# Fitting a minibinder to the charged helices of ribosomal protein S23

How does a small protein grip a surface where arginines and lysines lie among hydrophobic side chains? Charged groups give up favorable contacts with water when a partner covers them, while nonpolar patches need a close fit. A helical site on the 30S ribosomal protein S23 from Bacteroidota poses both problems to a 77-residue minibinder. All structures and binding effects here are computed from modelled interfaces, not measured.

Target sequence: MFLNLKHKSLDVYLVIRELVKETYKVNILLPVEERFNMIQQIRRAAISVKLNLAEGSTRKSEAERRRFYEISRGSEVEIDAALESAVDLNYFVIEDLNHIGVLLNRCFAMISKMIEK

Starting binder: MSKEEKETLKLLKKLAKKIDEAEEYGLVDDPDVEDEVIDLFDDAYSAVARLPEEIADKLYEVVEDLLDKYVELRKSR

Modelled complex:
Amino acid sequence: MFLNLKHKSLDVYLVIRELVKETYKVNILLPVEERFNMIQQIRRAAISVKLNLAEGSTRKSEAERRRFYEISRGSEVEIDAALESAVDLNYFVIEDLNHIGVLLNRCFAMISKMIEK
Amino acid sequence: MSKEEKETLKLLKKLAKKIDEAEEYGLVDDPDVEDEVIDLFDDAYSAVARLPEEIADKLYEVVEDLLDKYVELRKSR
Repeated sequence: MFLNLKHKSLDVYLVIRELVKETYKVNILLPVEERFNMIQQIRRAAISVKLNLAEGSTRKSEAERRRFYEISRGSEVEIDAALESAVDLNYFVIEDLNHIGVLLNRCFAMISKMIEK
Repeated sequence: MSKEEKETLKLLKKLAKKIDEAEEYGLVDDPDVEDEVIDLFDDAYSAVARLPEEIADKLYEVVEDLLDKYVELRKSR
């Protein structure tokens, strides 16, 4: 039933799994007023990071792989920007975001290396 | 089993059914179906995140497996 996809063995995939989990944990702390706004944007972006990485990893064309990896990386920037806004609005102090920040940086660096190949 | 855990399992079953239906009817690429599936993933991840860590870790694996299935269906369309 469960597919043994090539992307599951990539180091970046393991970090992205943790990033998605951490994103949803952090989102619990956001006020309910943001449910259809900031919370939705962050959730959709987190899923997009994972979906686009996985989709790119199965493409045979180097150009298509790079395109999907760039979309995945762009979704990480979207998460980062939304969390920065959340700090600006006093929903978080920056220390609340230490762990997700480490994961974002690692994912961004790893995906960037995959794009440069 | 807690009430929250039972409700989360209901969400996971609903998500799995929606993915299976999208595959069965050839609607994996339909924008309205995609939005609904992603909303269900969102609800599932959120519900799992609220559970005690030991239970949450197990159910994250189920959500991850459903996402991997959905990703594979999109590629093979």

The binder meets the target mainly through its helices 2 and 3. Each variant carries one swap and is compared with the reference, the best design so far, initially the starting binder. Swaps always refer to binder residues.

## Contacts along helices 2 and 3

Does E61→N strengthen or weaken the predicted complex? It does neither, so the reference stays. On helix 3, E61 forms a salt bridge with the target's R17, and asparagine replaces it with a hydrogen bond. A neutral polar partner appears sufficient here.

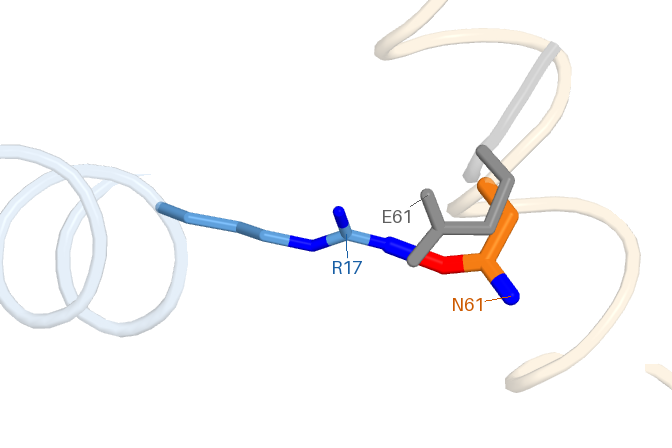
E61→N beside the target's R17, with the old side chain gray, the new one orange and target residues blue. Each close-up shows one of several predicted models, with close polar atoms joined by dashes; only those that persist from model to model count as bonds in the text.

True or false: R50→E changes predicted binding very little. True, and the swap is not kept. Both side chains pack against the target's I28 from helix 2. Glutamate removes a positive charge near the target's R43 but gains no salt bridge, while the binder's A49 loses touch with I28. Charge seems to matter little at this position.

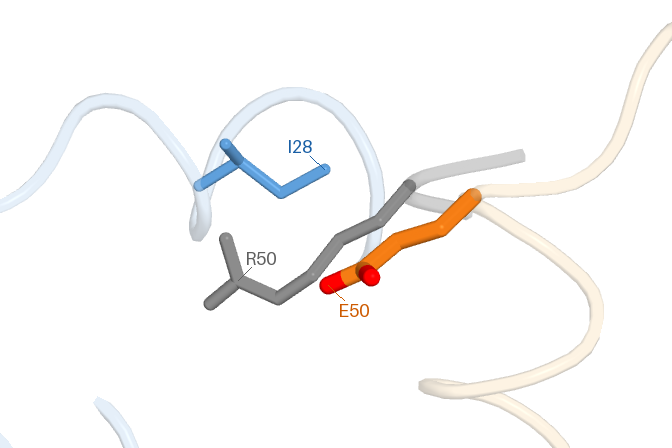
R50→E near the target's I28.

Where does the Y70→D variant stand in predicted binding? Behind the reference. Y70, on helix 3, rests against the target's L51, whereas the aspartate variant cannot be placed reliably on the target. A short, charged side chain is probably a poor substitute for an aromatic ring against leucine.

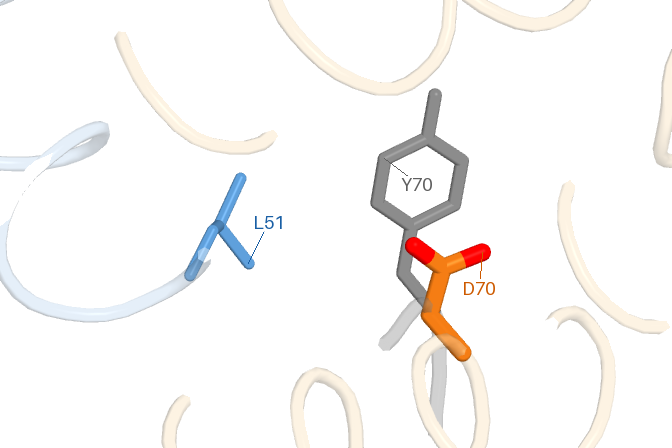
Y70→D near the target's L51.

Where does the modelled D42→K variant land? Below the reference. From helix 2, D42 hydrogen-bonds to the target's Y24 and both packs against and forms a salt bridge with R43. The lysine variant has no dependable pose, but losing those polar contacts and bringing a positive charge toward arginine could explain the decline.

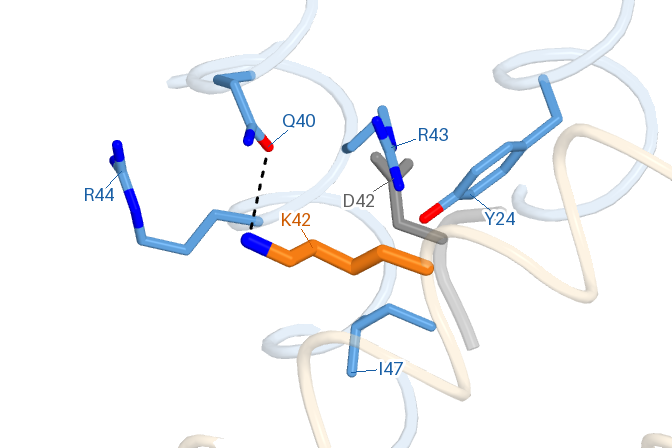
D42→K among the target's Y24, R43, R44 and I47.

## Around the target's K50, R43 and R17

In which direction does L67→M push predicted binding? Upward, and this variant becomes the reference. Both residues pack from helix 3 against the target's K50, whose long hydrocarbon stem suits a nonpolar neighbor. Flexible methionine may fit it more comfortably, but the contacts do not explain the gain: the partner is unchanged, and the binder's A49 even loses contact with the target's I28.

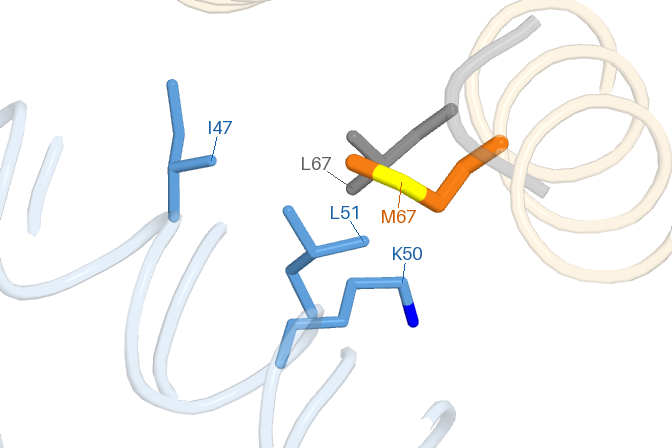
L67→M beside the target's I47, K50 and L51.

Does D42→P strengthen or weaken the modelled complex? It weakens it. Proline packs against the target's R43 and I47, and the binder's M67 now reaches L51, but the hydrogen bond to the target's Y24 disappears. Proline may also strain helix 2. Together with the lysine result, this suggests that aspartate's polar contacts are hard to replace.

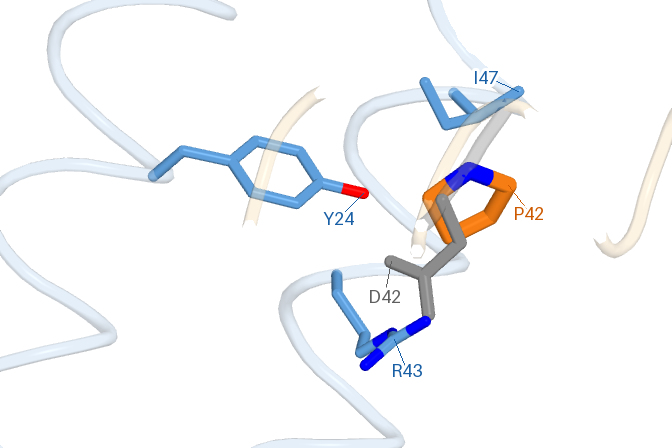
D42→P beside the target's Y24, R43 and I47.

True or false: E64→G changes predicted binding very little. False; it deteriorates. E64, on helix 3, lies against the target's R17 and forms a salt bridge with K50, while glycine hardly reaches either. The binder's Y45 also loses the target's I47. New contacts from the binder's E61 backbone and D65 to R17, and from Y60 to the target's K25, apparently cannot compensate.

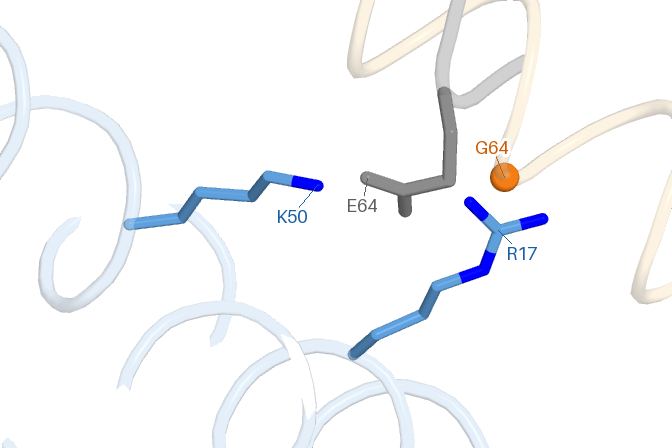
E64→G near the target's R17 and K50.

Where does M67→D stand in predicted binding? Far behind the reference. Methionine's packing against the target's K50 gives way to an uncertain placement of the whole binder. An acid beside lysine may sound attractive, but this position probably needs to cover nonpolar surface, where a carboxylate would shed water at a high cost.

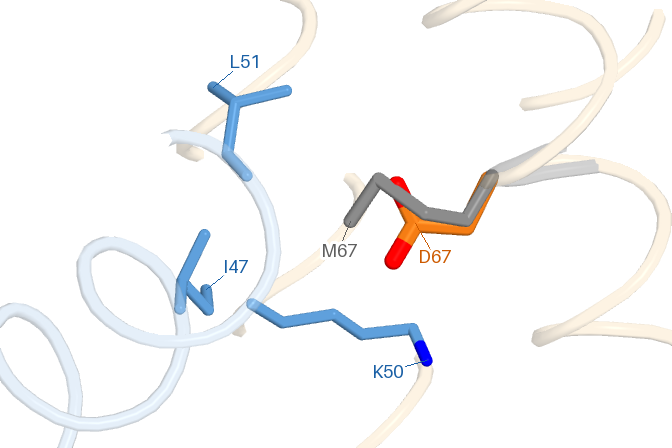
M67→D, laid onto the earlier design's pose, beside the target's I47, K50 and L51.

Where does K69→Q land in the predictions? On par with the reference, which stays. Although position 69 lies on helix 3, neither side chain keeps a steady contact with the target, which likely explains why removing the charge matters so little.

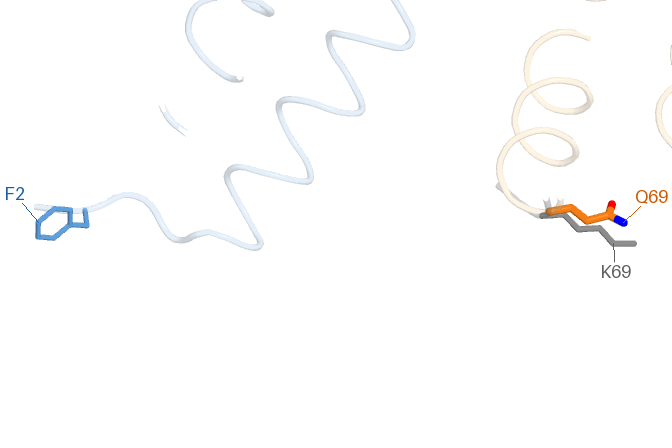
K69→Q with the target's F2.

In which direction does E64→R push predicted binding? Sharply downward. Glutamate sits against the target's R17 and pairs with K50, so arginine would put a bulky positive group between like charges. Repulsion is a plausible cause, though the variant yields no trustworthy pose to inspect.

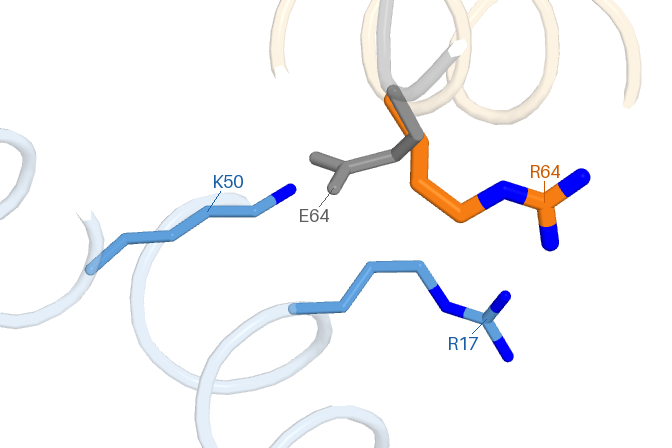
E64→R near the target's R17 and K50.

Does V71→S strengthen or weaken the predicted complex? Neither, and valine is retained. Late in helix 3, V71 packs against the target's A54, while serine only grazes A54 and L51. Meanwhile the binder's E64 gains a salt bridge to the target's R17, and M67 reaches L51. Either these offset the loss or valine contributes little.

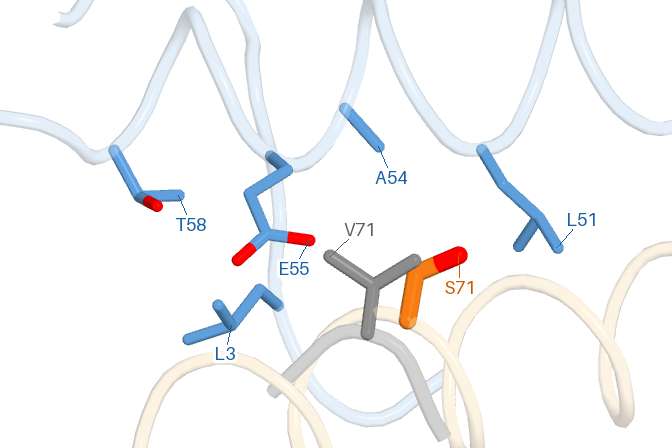
V71→S near the target's L51, A54, E55 and T58.

True or false: E64→D changes predicted binding very little. True, so glutamate stays. The shorter aspartate forms salt bridges with the target's R17 and K50 and packs against K50. Set beside glycine and arginine, it suggests that negative charge matters more here than exact length.

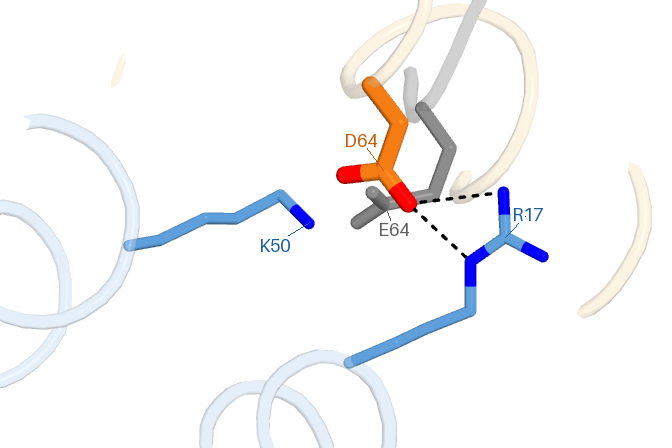
E64→D beside the target's R17 and K50.

## Helix 2 from position 38 to 46

Where does I38→W stand in predicted binding? Behind the reference. In the reference, I38 only brushes the target's R44, I47 and L51, whereas tryptophan packs against I47 and L51. The added contact does not explain the decline, though the large ring may be awkward to accommodate.

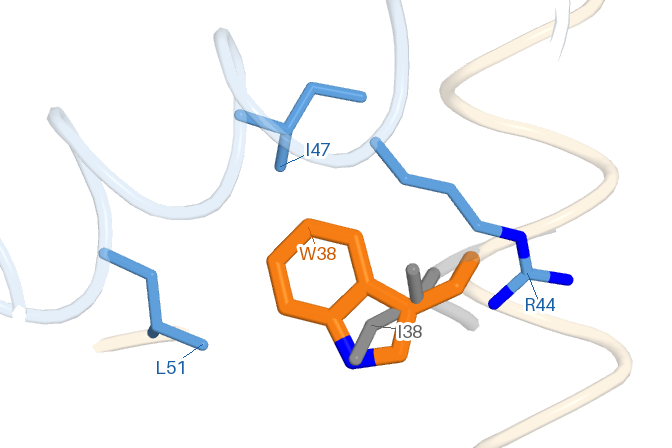
I38→W near the target's R44, I47 and L51.

Where does the modelled S46→A variant land? Far above the reference, which it replaces, carrying M67 along. Serine hydrogen-bonds to the target's R43 in the starting design, but in the M67 design it simply packs against Y24, as alanine does. The contacts therefore leave the gain unexplained. Alanine favors helices and has no hydroxyl to bury, and either property could help.

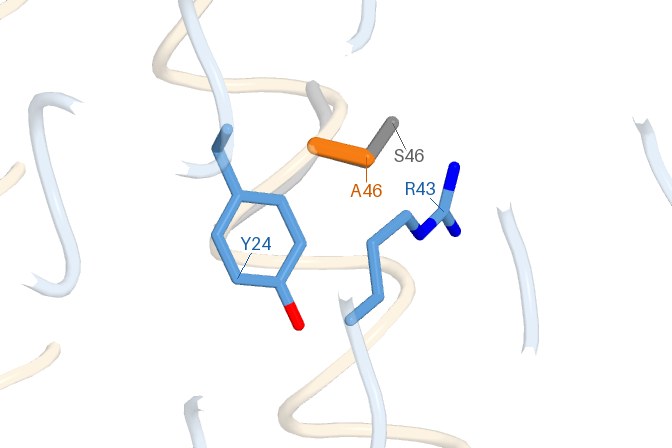
S46→A beside the target's Y24 and R43.

## Along helix 3

In which direction does D65→I push predicted binding? Nowhere; it stays put, as does the reference. Neither residue holds a lasting contact with the target, so the added hydrophobic surface seems to have nothing to work against.

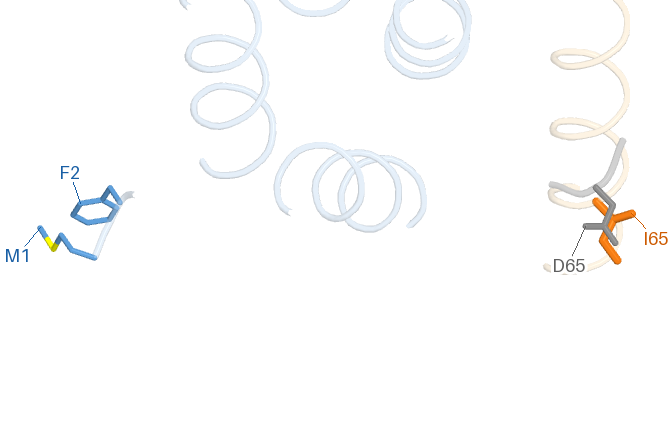
D65→I with the target's M1 and F2.

Does E64→Y strengthen or weaken the modelled complex? It weakens it greatly. In this reference, E64 hydrogen-bonds to the target's Y13 besides touching R17 and pairing with K50. Tyrosine keeps only the packing against R17, and the binder's Y45 loses the target's I47. Bulk apparently cannot stand in for a carboxylate.

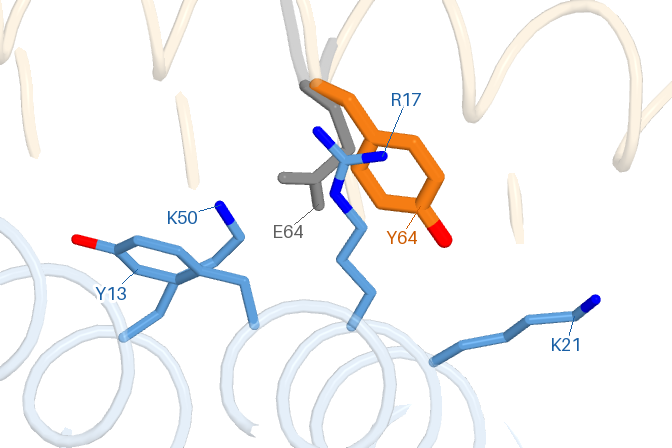
E64→Y among the target's Y13, R17, K21 and K50.

True or false: M67→V changes predicted binding very little. True, and methionine remains. Valine also packs against the target's K50, consistent with a need for nonpolar character. Since a smaller, branched residue does as well, neither length nor flexibility readily explains methionine's earlier advantage over leucine.

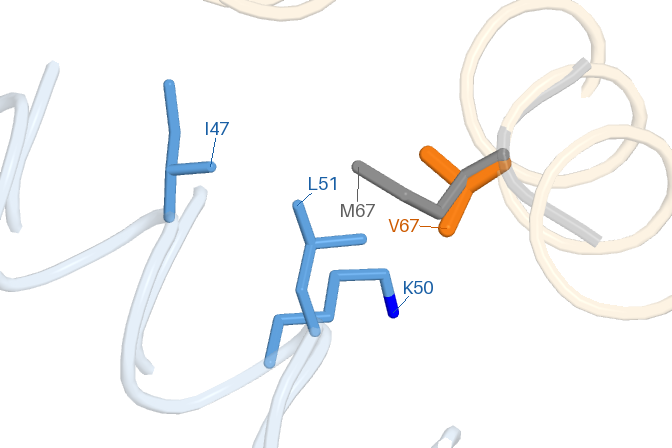
M67→V beside the target's I47, K50 and L51.

Where does E72→M stand in predicted binding? Level with the reference, so it is not adopted. Neither side chain engages the target consistently, and the position appears indifferent to this exchange of charge for hydrophobicity.

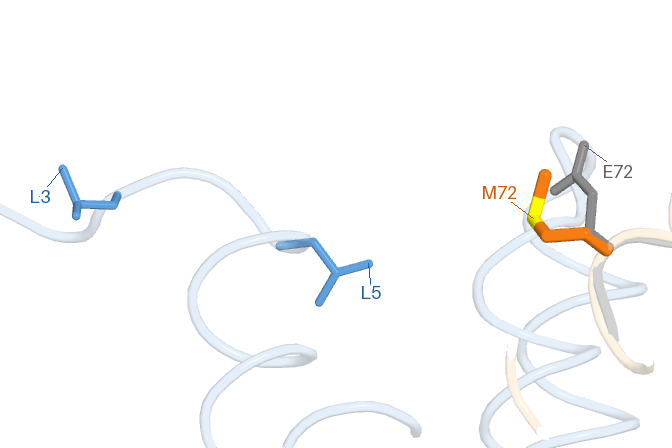
E72→M with the target's L3 and L5.

Where does the modelled Y60→E variant land? Below the reference. Y60 packs against the target's K21, whereas glutamate forms salt bridges with K21 and R17. Ion pairs that compete with water may be worth less than an aromatic ring lying against lysine, especially with the binder's D57 and E61 already serving those charges.

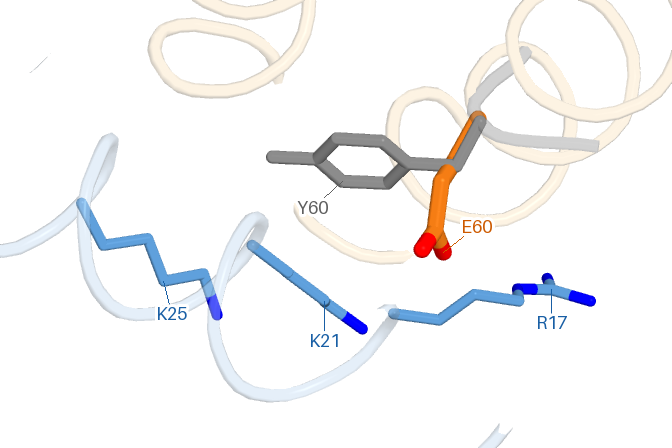
Y60→E beside the target's R17, K21 and K25.

## What this target wants

The best design carries S46→A/L67→M. Its predicted binding is far better than the starting binder's, and its interface is modelled with confidence.

Final binder: MSKEEKETLKLLKKLAKKIDEAEEYGLVDDPDVEDEVIDLFDDAYAAVARLPEEIADKLYEVVEDLMDKYVELRKSR

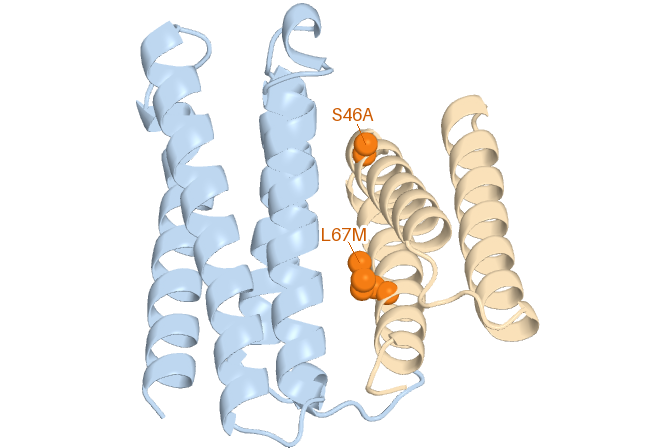
The final complex, with the target pale blue, the binder pale orange and the side chains changed by S46→A/L67→M as orange spheres.

The predictions favor acids at particular binder positions: aspartate at 42, facing the target's Y24 and R43, and glutamate or aspartate at 64, between R17 and K50. Around these they favor packing, with alanine at 46 against the target's Y24, methionine or valine at 67 against K50, and tyrosines at 60 and 70 against K21 and L51.

The binder's D39, D57 and R74 add salt bridges, D68 a hydrogen bond and Y45 further packing, but their importance is untested. Positions 50, 61, 65, 69, 71 and 72 tolerate the swaps tried.

The predictions argue against positive charge at 42 or 64, proline at 42, glycine or tyrosine at 64, tryptophan at 38, and acids at 60, 67 or 70. Even on this basic surface, they favor nonpolar or aromatic side chains where the binder lies along a lysine, and acids where it meets the charged tips.